Editing a nanobody against a Phaeodactylibacter peptidyl-prolyl cis-trans isomerase

Target: MKLKYVFAMLLGIALIACNKETDDRPDEEKILDFLAENNLTADRHESGLYYQIQTPGSSERPELTDSVTVRYKGTLLDGHVFDQTPGSSTITFPLRNLIPAWQIGIPLVGKGGEVTLYCPSNLGYGNRAVGTIPAGSVLIFEIDLVDFN

Starting nanobody: QVQLVESGGGLVQTGDSLRLSCAASGRTFSGYNVGWFRQAPGKERELVAAISWDGGSTYYADFAKGRFTISRDNAKNMLYLRMSSLKPEDTAVYYCAATPAIAEKFDAEWFPYWGQGTQVTVSS

Predicted structure:
């Protein structure tokens, strides 16, 4: 290697330190770096969704035509909470109305299941800013599937 | 969670105009699709108008088209319903409601967050 990794990254950024304010890594790289930095593991779905099942729940899985009853917490990679059900409250949605990450990720578990989704922006809001979520954000959802249908 | 408080209801006469307001707290409205519903005595709650989180899509019930205008001001965290040419059949409790933007489509039946309502009474 011509450059020392030393993480000094010396020549690649010599004149201008890597501008951390502009993070142009692909979303998948951001997810993988986040998992490594936090000693977490996750599986990759063919869609590009990363997920970790904490509790698989019952054997039956929701279908797109079902309504799903959940508790959830949504965070950005920096830990900012952008949405959350309060306390033990639940909320019910038709699965077909939800963002792609949820349509893919919730059926990975059954009733009583718990899953964490690490969502590249194209499975979330893409380049749209939403509430306190910047455009192009990777999203993390911790979801308890309480019931469906 | 988002909390919603309606205001601007009251007693008006047929043909009058009225503007309802809904203030959000706890969360910003910019992360929510929002709408106005109404419920007359003895009737089921019905959607009046809805507007997407970015203001890009609106929906109006048939009875509201041409008379009511929904709008949002995300900077002020406010939702509005301007009602004109009011009729006695518009008499109802009007509710502000919201659903998180994780629901990219929104149907009348799938709003989880509701205000307490504001009464609108239209006299002959």
């Amino acid at each position: 290697m011509k450059l020392k990794y030393v993480f000094a990254m010396l020549l690649g950024i010599a004149l201008i330190a890597c501008n951390k304010e502009t993070d142009d890594r692909p979303d998948e790289e951001k997810i993988l770096d986040f998992l490594a930095e936090n000693n977490l593991t996750a599986d990759r779905h063919e869609s590009g969704l990363y997920y970790q099942i904490q509790t698989p729940g019952s054997s039956e899985r929701p279908e797109l035509t079902d309504s799903v009853t959940v508790r959830y917490k949504g965070t950005l990679l920096d830990g900012h909470v952008f949405d959350q059900t309060p306390g033990s409250s639940t909320i019910t949605f038709p699965l077909r109305n939800l963002i792609p990450a949820w349509q893919i990720g919730i059926p990975l578990v059954g009733k009583g299941g718990e899953v964490t989704l690490y969502c590249p922006s194209n499975l979330g809001y893409g380049n749209r800013a939403v509430g306190t979520i910047p455009a192009g954000s990777v999203l993390i959802f911790e979801i308890d599937l309480v019931d469906f249908n | 969670q988002v909390q919603l408080v309606e205001s601007g209801g009251g007693l008006v006469q047929t043909g009058d105009s009225l503007r309802l307001s809904c203030a959000a707290s706890g969360r910003t409205f910019s992360g929510y699709n929002v709408g106005w519903f109404r419920q007359a005595p003895g009737k089921e709650r019905e959607l009046v108008a809805a507007i997407s989180w970015d203001g890009g899509s609106t929906y109006y019930a048939d009875f509201a088209k041409g008379r009511f205008t929904i709008s949002r001001d995300n900077a002020k965290n406010m939702l509005y319903l301007r009602m004109s040419s009011l009729k006695p059949e518009d008499t109802a409790v009007y509710y502000c409601a919201a659903t998180p933007a994780i629901a990219e489509k929104f149907d009348a039946e799938w709003f989880p967050y509701w205000g307490q309502g504001t009464q609108v009474t239209v006299s002959s």

The site included a hydrophobic patch around target F93, L98, I99 and W102, a strand bearing I91, and a loop from R128 to T132. Binder CDR3 covered the patch and strand, while CDR1 and CDR2 met the loop. Numbering is sequential along each chain, and residues belong to the binder unless marked as the target's. All structures and changes in binding were computed, and none was checked by measurement. Each design was compared with the template, the best sequence up to that point.

The first design was G31L/K105I. G31 grazed target V130 and G131, while K105 packed on target N97 and hydrogen-bonded to it, backbone to backbone. All told, the variant was predicted to bind more weakly. L31 gained packing on the loop, but I105 barely reached target N97 and A101 lost its hydrogen bond to target Y125. Those losses may have outweighed the gain.

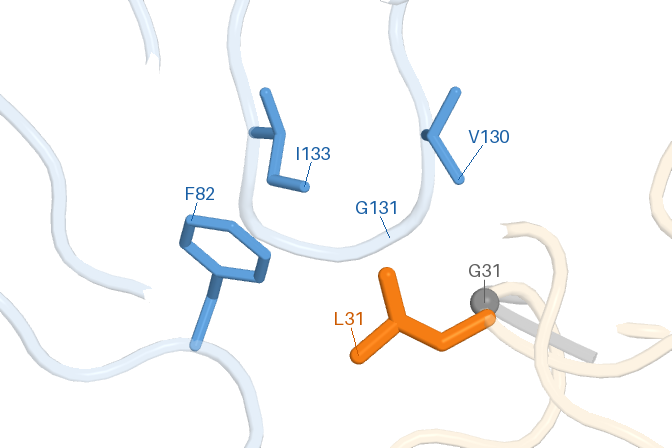
G31L beside target F82, V130, G131 and I133, with the old side chain gray, the new one orange and the target blue. Only one of the repeated predictions is pictured each time, with dashes for its possible hydrogen bonds; a bond that most other predictions lack is treated as absent in the text.

In W53Y/F106I, the original W53 lay against target R128, A129 and V130, and F106 had no steady contact. The binder's modelled hold tightened, and this became the template. Y53 retained target R128 and V130, while I106 stayed off the interface. A smaller, more polar ring may suit the arginine, though neither edit was tested alone.

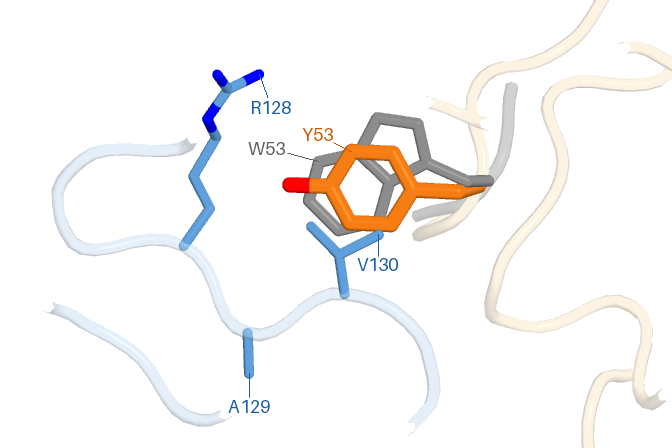
W53Y beside target R128, A129 and V130.

Next came S30D/A101G. S30 had a backbone hydrogen bond with target G131, and A101 packed on target Y125. The predicted effect was much weaker binding. Both contacts faded to a graze. Aspartate may have fitted the loop poorly, and glycine lacked the methyl group that alanine could lay against a ring.

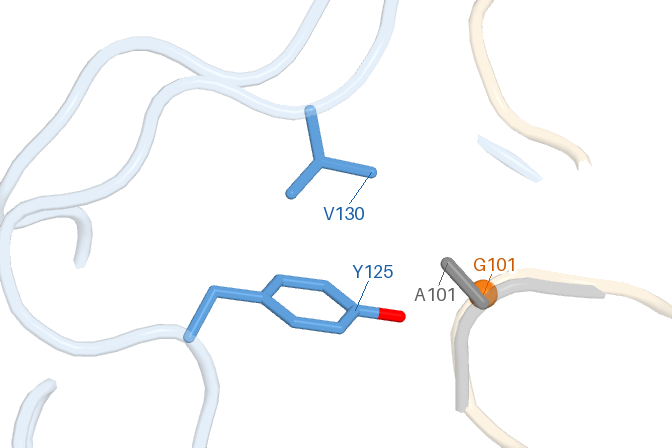
A101G beside target Y125 and V130.

Y53G/A108L replaced the ring resting on target R128 and V130 and an alanine that brushed target N97. The complex was computed to be less tight than the template's. L108 packed on target N97 and W110 gained a bond to the target T92 backbone, but G53 had no steady contact, suggesting that the ring mattered more.

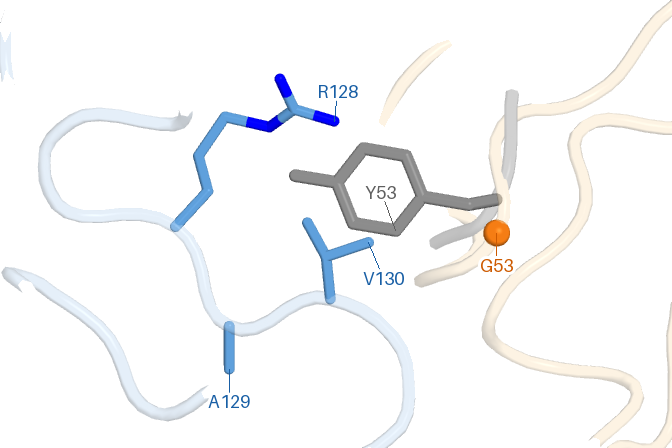
Y53G beside target R128, A129 and V130.

Y53F/A103I changed the same tyrosine and an alanine sitting on target F93. This binder was expected to bind worse. F53 kept its packing and I103 added target P94, N97 and L98, but E104 lost its salt bridge to target R128, and P100 and I102 each lost some packing. Either the missing hydroxyl or crowding in CDR3 could have been responsible.

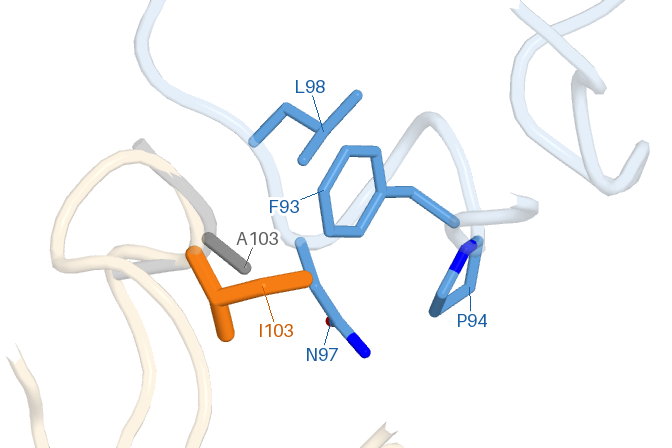
A103I beside target F93, P94, N97 and L98.

A103G/P112L altered the residues packing on target F93 and I91, respectively. Against the template, it showed a large loss of predicted affinity. The model could not place the binder reliably, so contacts offered no explanation. Adding glycine while removing proline may have made CDR3 too flexible.

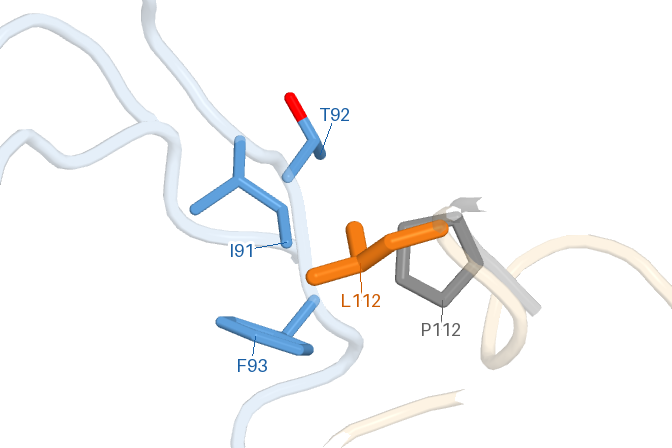
P112L, laid onto the template's pose, beside target I91, T92 and F93.

In S30G/E104I, the serine bonded to the target G131 backbone. The glutamate bonded to the target N97 backbone, packed on target I99 and formed the salt bridge with target R128. Overall, the variant was predicted to bind more strongly and became the template. Both backbone bonds survived, and I104 packed on target L98 and I99. Hydrophobic packing plausibly repaid the lost salt bridge, although G30 may also have helped.

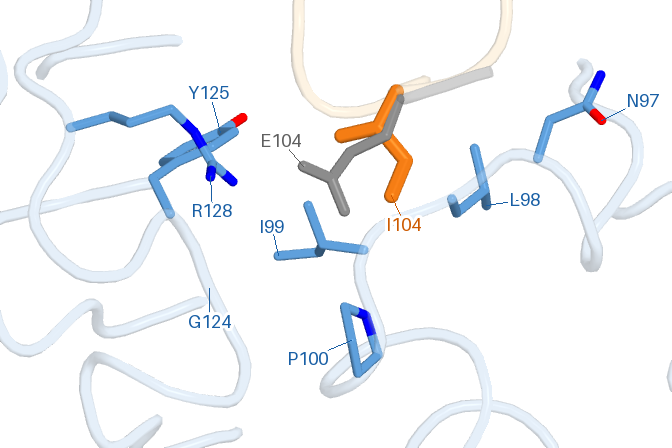
E104I beside target N97, L98, I99, Y125 and R128.

A103V/W110D changed the alanine on target F93 and a tryptophan spanning target S67, T92 and P94. The computed hold was essentially unchanged, so the template stayed. V103 added target L98, while D110 kept target P94 and hydrogen-bonded to target N97. These gains may have balanced the lost packing.

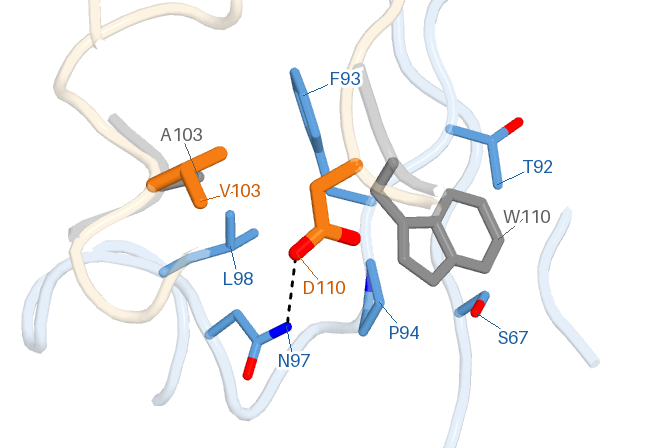
W110D and A103V beside target S67, T92, F93, P94, N97 and L98.

D54N/P112E followed. D54 formed a salt bridge with target R128, and P112 rested on target I91. Binding was predicted to become far weaker. Neutral N54 scarcely touched the arginine. E112 still packed, but A101 and K105 lost backbone bonds and W110 left target S67. Losing the charge pair, the rigid proline or both probably unsettled the interface.

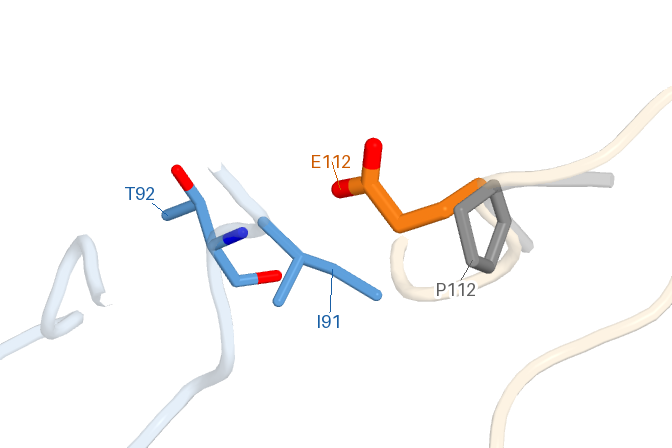
P112E beside target I91 and T92.

G31S/K105Y revisited the glycine near target V130 and G131 and the lysine on target N97. The modelled complex was less tight than the template's. S31 only skimmed the target, and Y105 kept the lysine's contacts, so the contacts did not explain the decline.

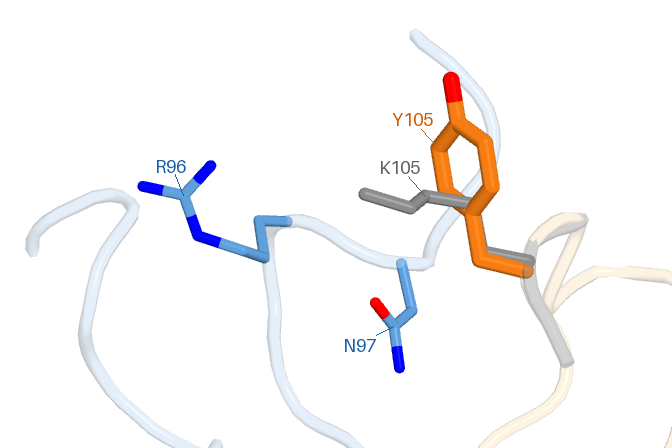
K105Y beside target R96 and N97.

G30R/A103V changed the glycine bonded to target G131 and the alanine on target F93. The binder was expected to bind much worse. V103 again reached target L98, but backbone bonds at 30, 101 and 105 disappeared. Since V103 had appeared earlier without a net loss, the bulky arginine was the likelier cause.

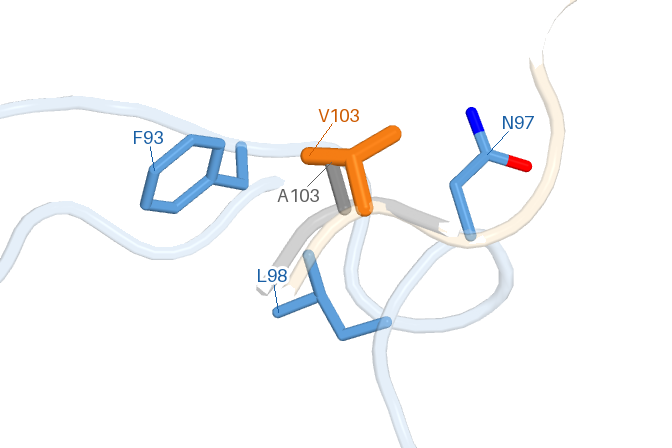
A103V beside target F93, N97 and L98.

G30A/P100Q replaced that glycine and a proline lying on target I91 and F93. Predicted affinity fell far below the template's, and no dependable pose emerged. The cause remained uncertain, though glutamine would lack proline's compact, loop-restraining ring.

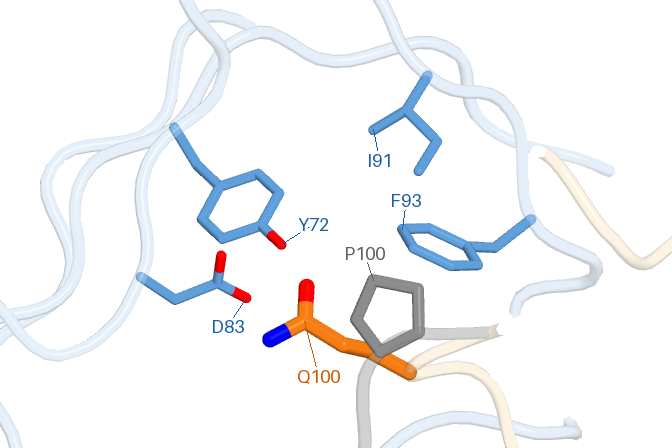
P100Q, laid onto the template's pose, beside target Y72, D83, I91 and F93.

In R27Y/I104F, the arginine bonded to the target F82 backbone and packed on target D83, while the isoleucine lay on target L98 and I99. Taken together, the edits were predicted to weaken binding. Y27 packed on target D83 and Q84 without that bond, F104 left target I99, and A101 lost its bond to target Y125. Despite new contacts from T28 and Y32, the rings apparently fitted less well.

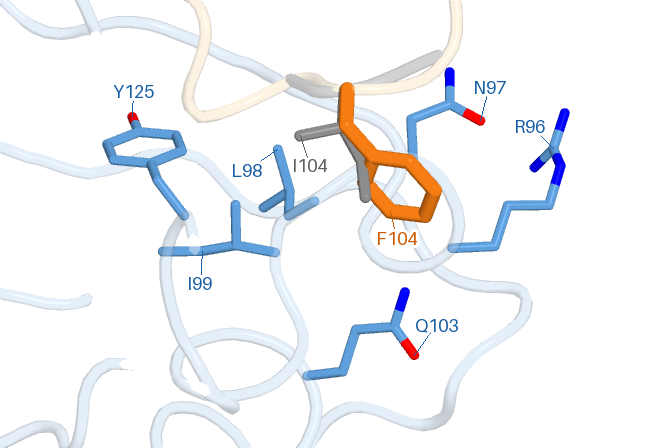
I104F beside target N97, L98, I99 and Y125.

G31Q/Y113W enlarged the glycine near target V130 and G131 and a tyrosine packing on target I91. The modelled hold loosened greatly. Yet Q31 hydrogen-bonded to target F82 and T132, and W113 still met target I91. The contacts left this result unexplained, a reminder that added hydrogen bonds need not improve a design.

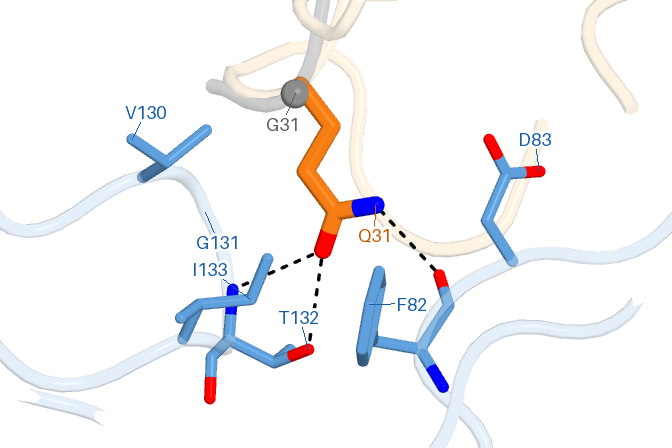
G31Q beside target F82, V130, G131 and T132.

G31R/W110L changed the same glycine and the tryptophan over target S67, T92 and P94. The computed effect was much weaker binding. R31 engaged target F82, but L110 had no steady contact and A101 lost its bond to target Y125. Unlike aspartate earlier, leucine seemed to offer nothing in place of the ring, though R31 may have shared the blame.

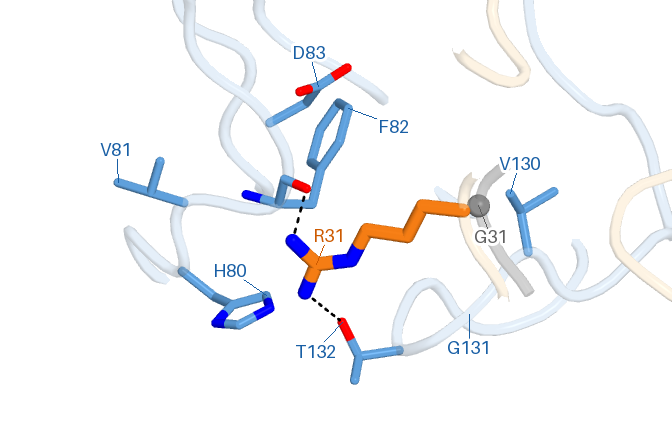
G31R beside target F82, V130, G131 and T132.

In G56D/T99I, the glycine had no steady contact and the threonine just touched target F93. The complex was predicted to be tighter than the template's and took its place. D56 remained out of steady contact, while binder I99 packed on target F93. Trading a hydroxyl for hydrocarbon beside an aromatic ring probably helped, although D56 could have acted indirectly.

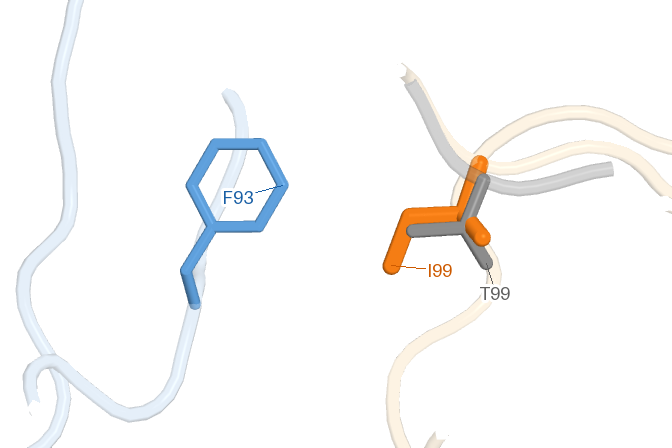
T99I beside target F93.

G31L/I102F changed the glycine near target V130 and an isoleucine nestled among target F93, I99, W102 and F141, with backbone bonds to target I99 and Y125. The binder was expected to bind about equally well, and the template stayed. L31 packed on target F82, V130 and I133. F102 kept its backbone bonds and added target Y72, L98 and Y125 while leaving target F141. Losses at Y53, P100 and A101 may have cancelled the gains.

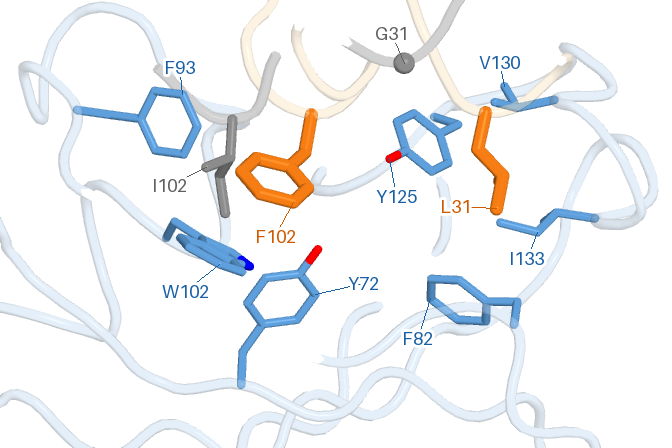
I102F and G31L beside target Y72, F82, F93, W102, Y125, V130 and I133.

The best design carried S30G/W53Y/G56D/T99I/E104I/F106I. It had a confidently modelled interface and was predicted to bind far better than the start.

Final nanobody: QVQLVESGGGLVQTGDSLRLSCAASGRTFGGYNVGWFRQAPGKERELVAAISYDGDSTYYADFAKGRFTISRDNAKNMLYLRMSSLKPEDTAVYYCAAIPAIAIKIDAEWFPYWGQGTQVTVSS

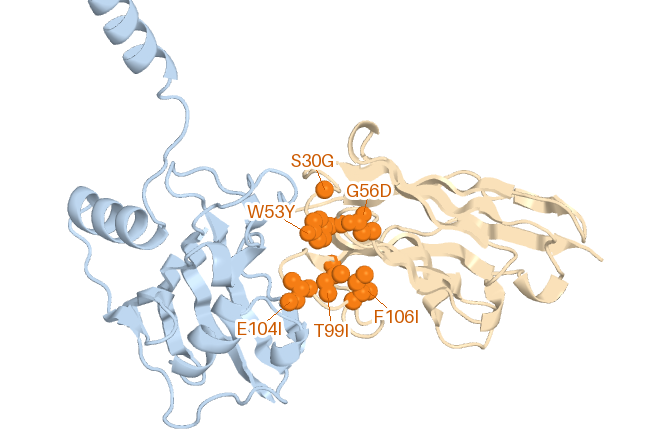
The final complex, with the target pale blue, the binder pale orange and the changed side chains as orange spheres.

The predictions favored a hydrophobic CDR3 over target F93, L98, I99 and W102: isoleucine at 99 and 104, isoleucine or perhaps phenylalanine at 102, and small residues at 101 and 103. Backbone bonds to target N97, I99 and Y125 accompanied this packing. P100, P112 and Y113 covered target I91, K105 lay on target N97, and W110 spanned target S67, T92 and P94, though aspartate there was tolerated alongside V103. At the target loop, they favored glycine at 30, aspartate at 54, and tyrosine at 53, whose hydroxyl could account for its hydrogen bond to target R128 in the best design.

They disfavored charged residues at 30, polar replacements at 31, glycine at 53, 101 or 103, and removal of either CDR3 proline. Because all edits came in pairs, these preferences remain inferences.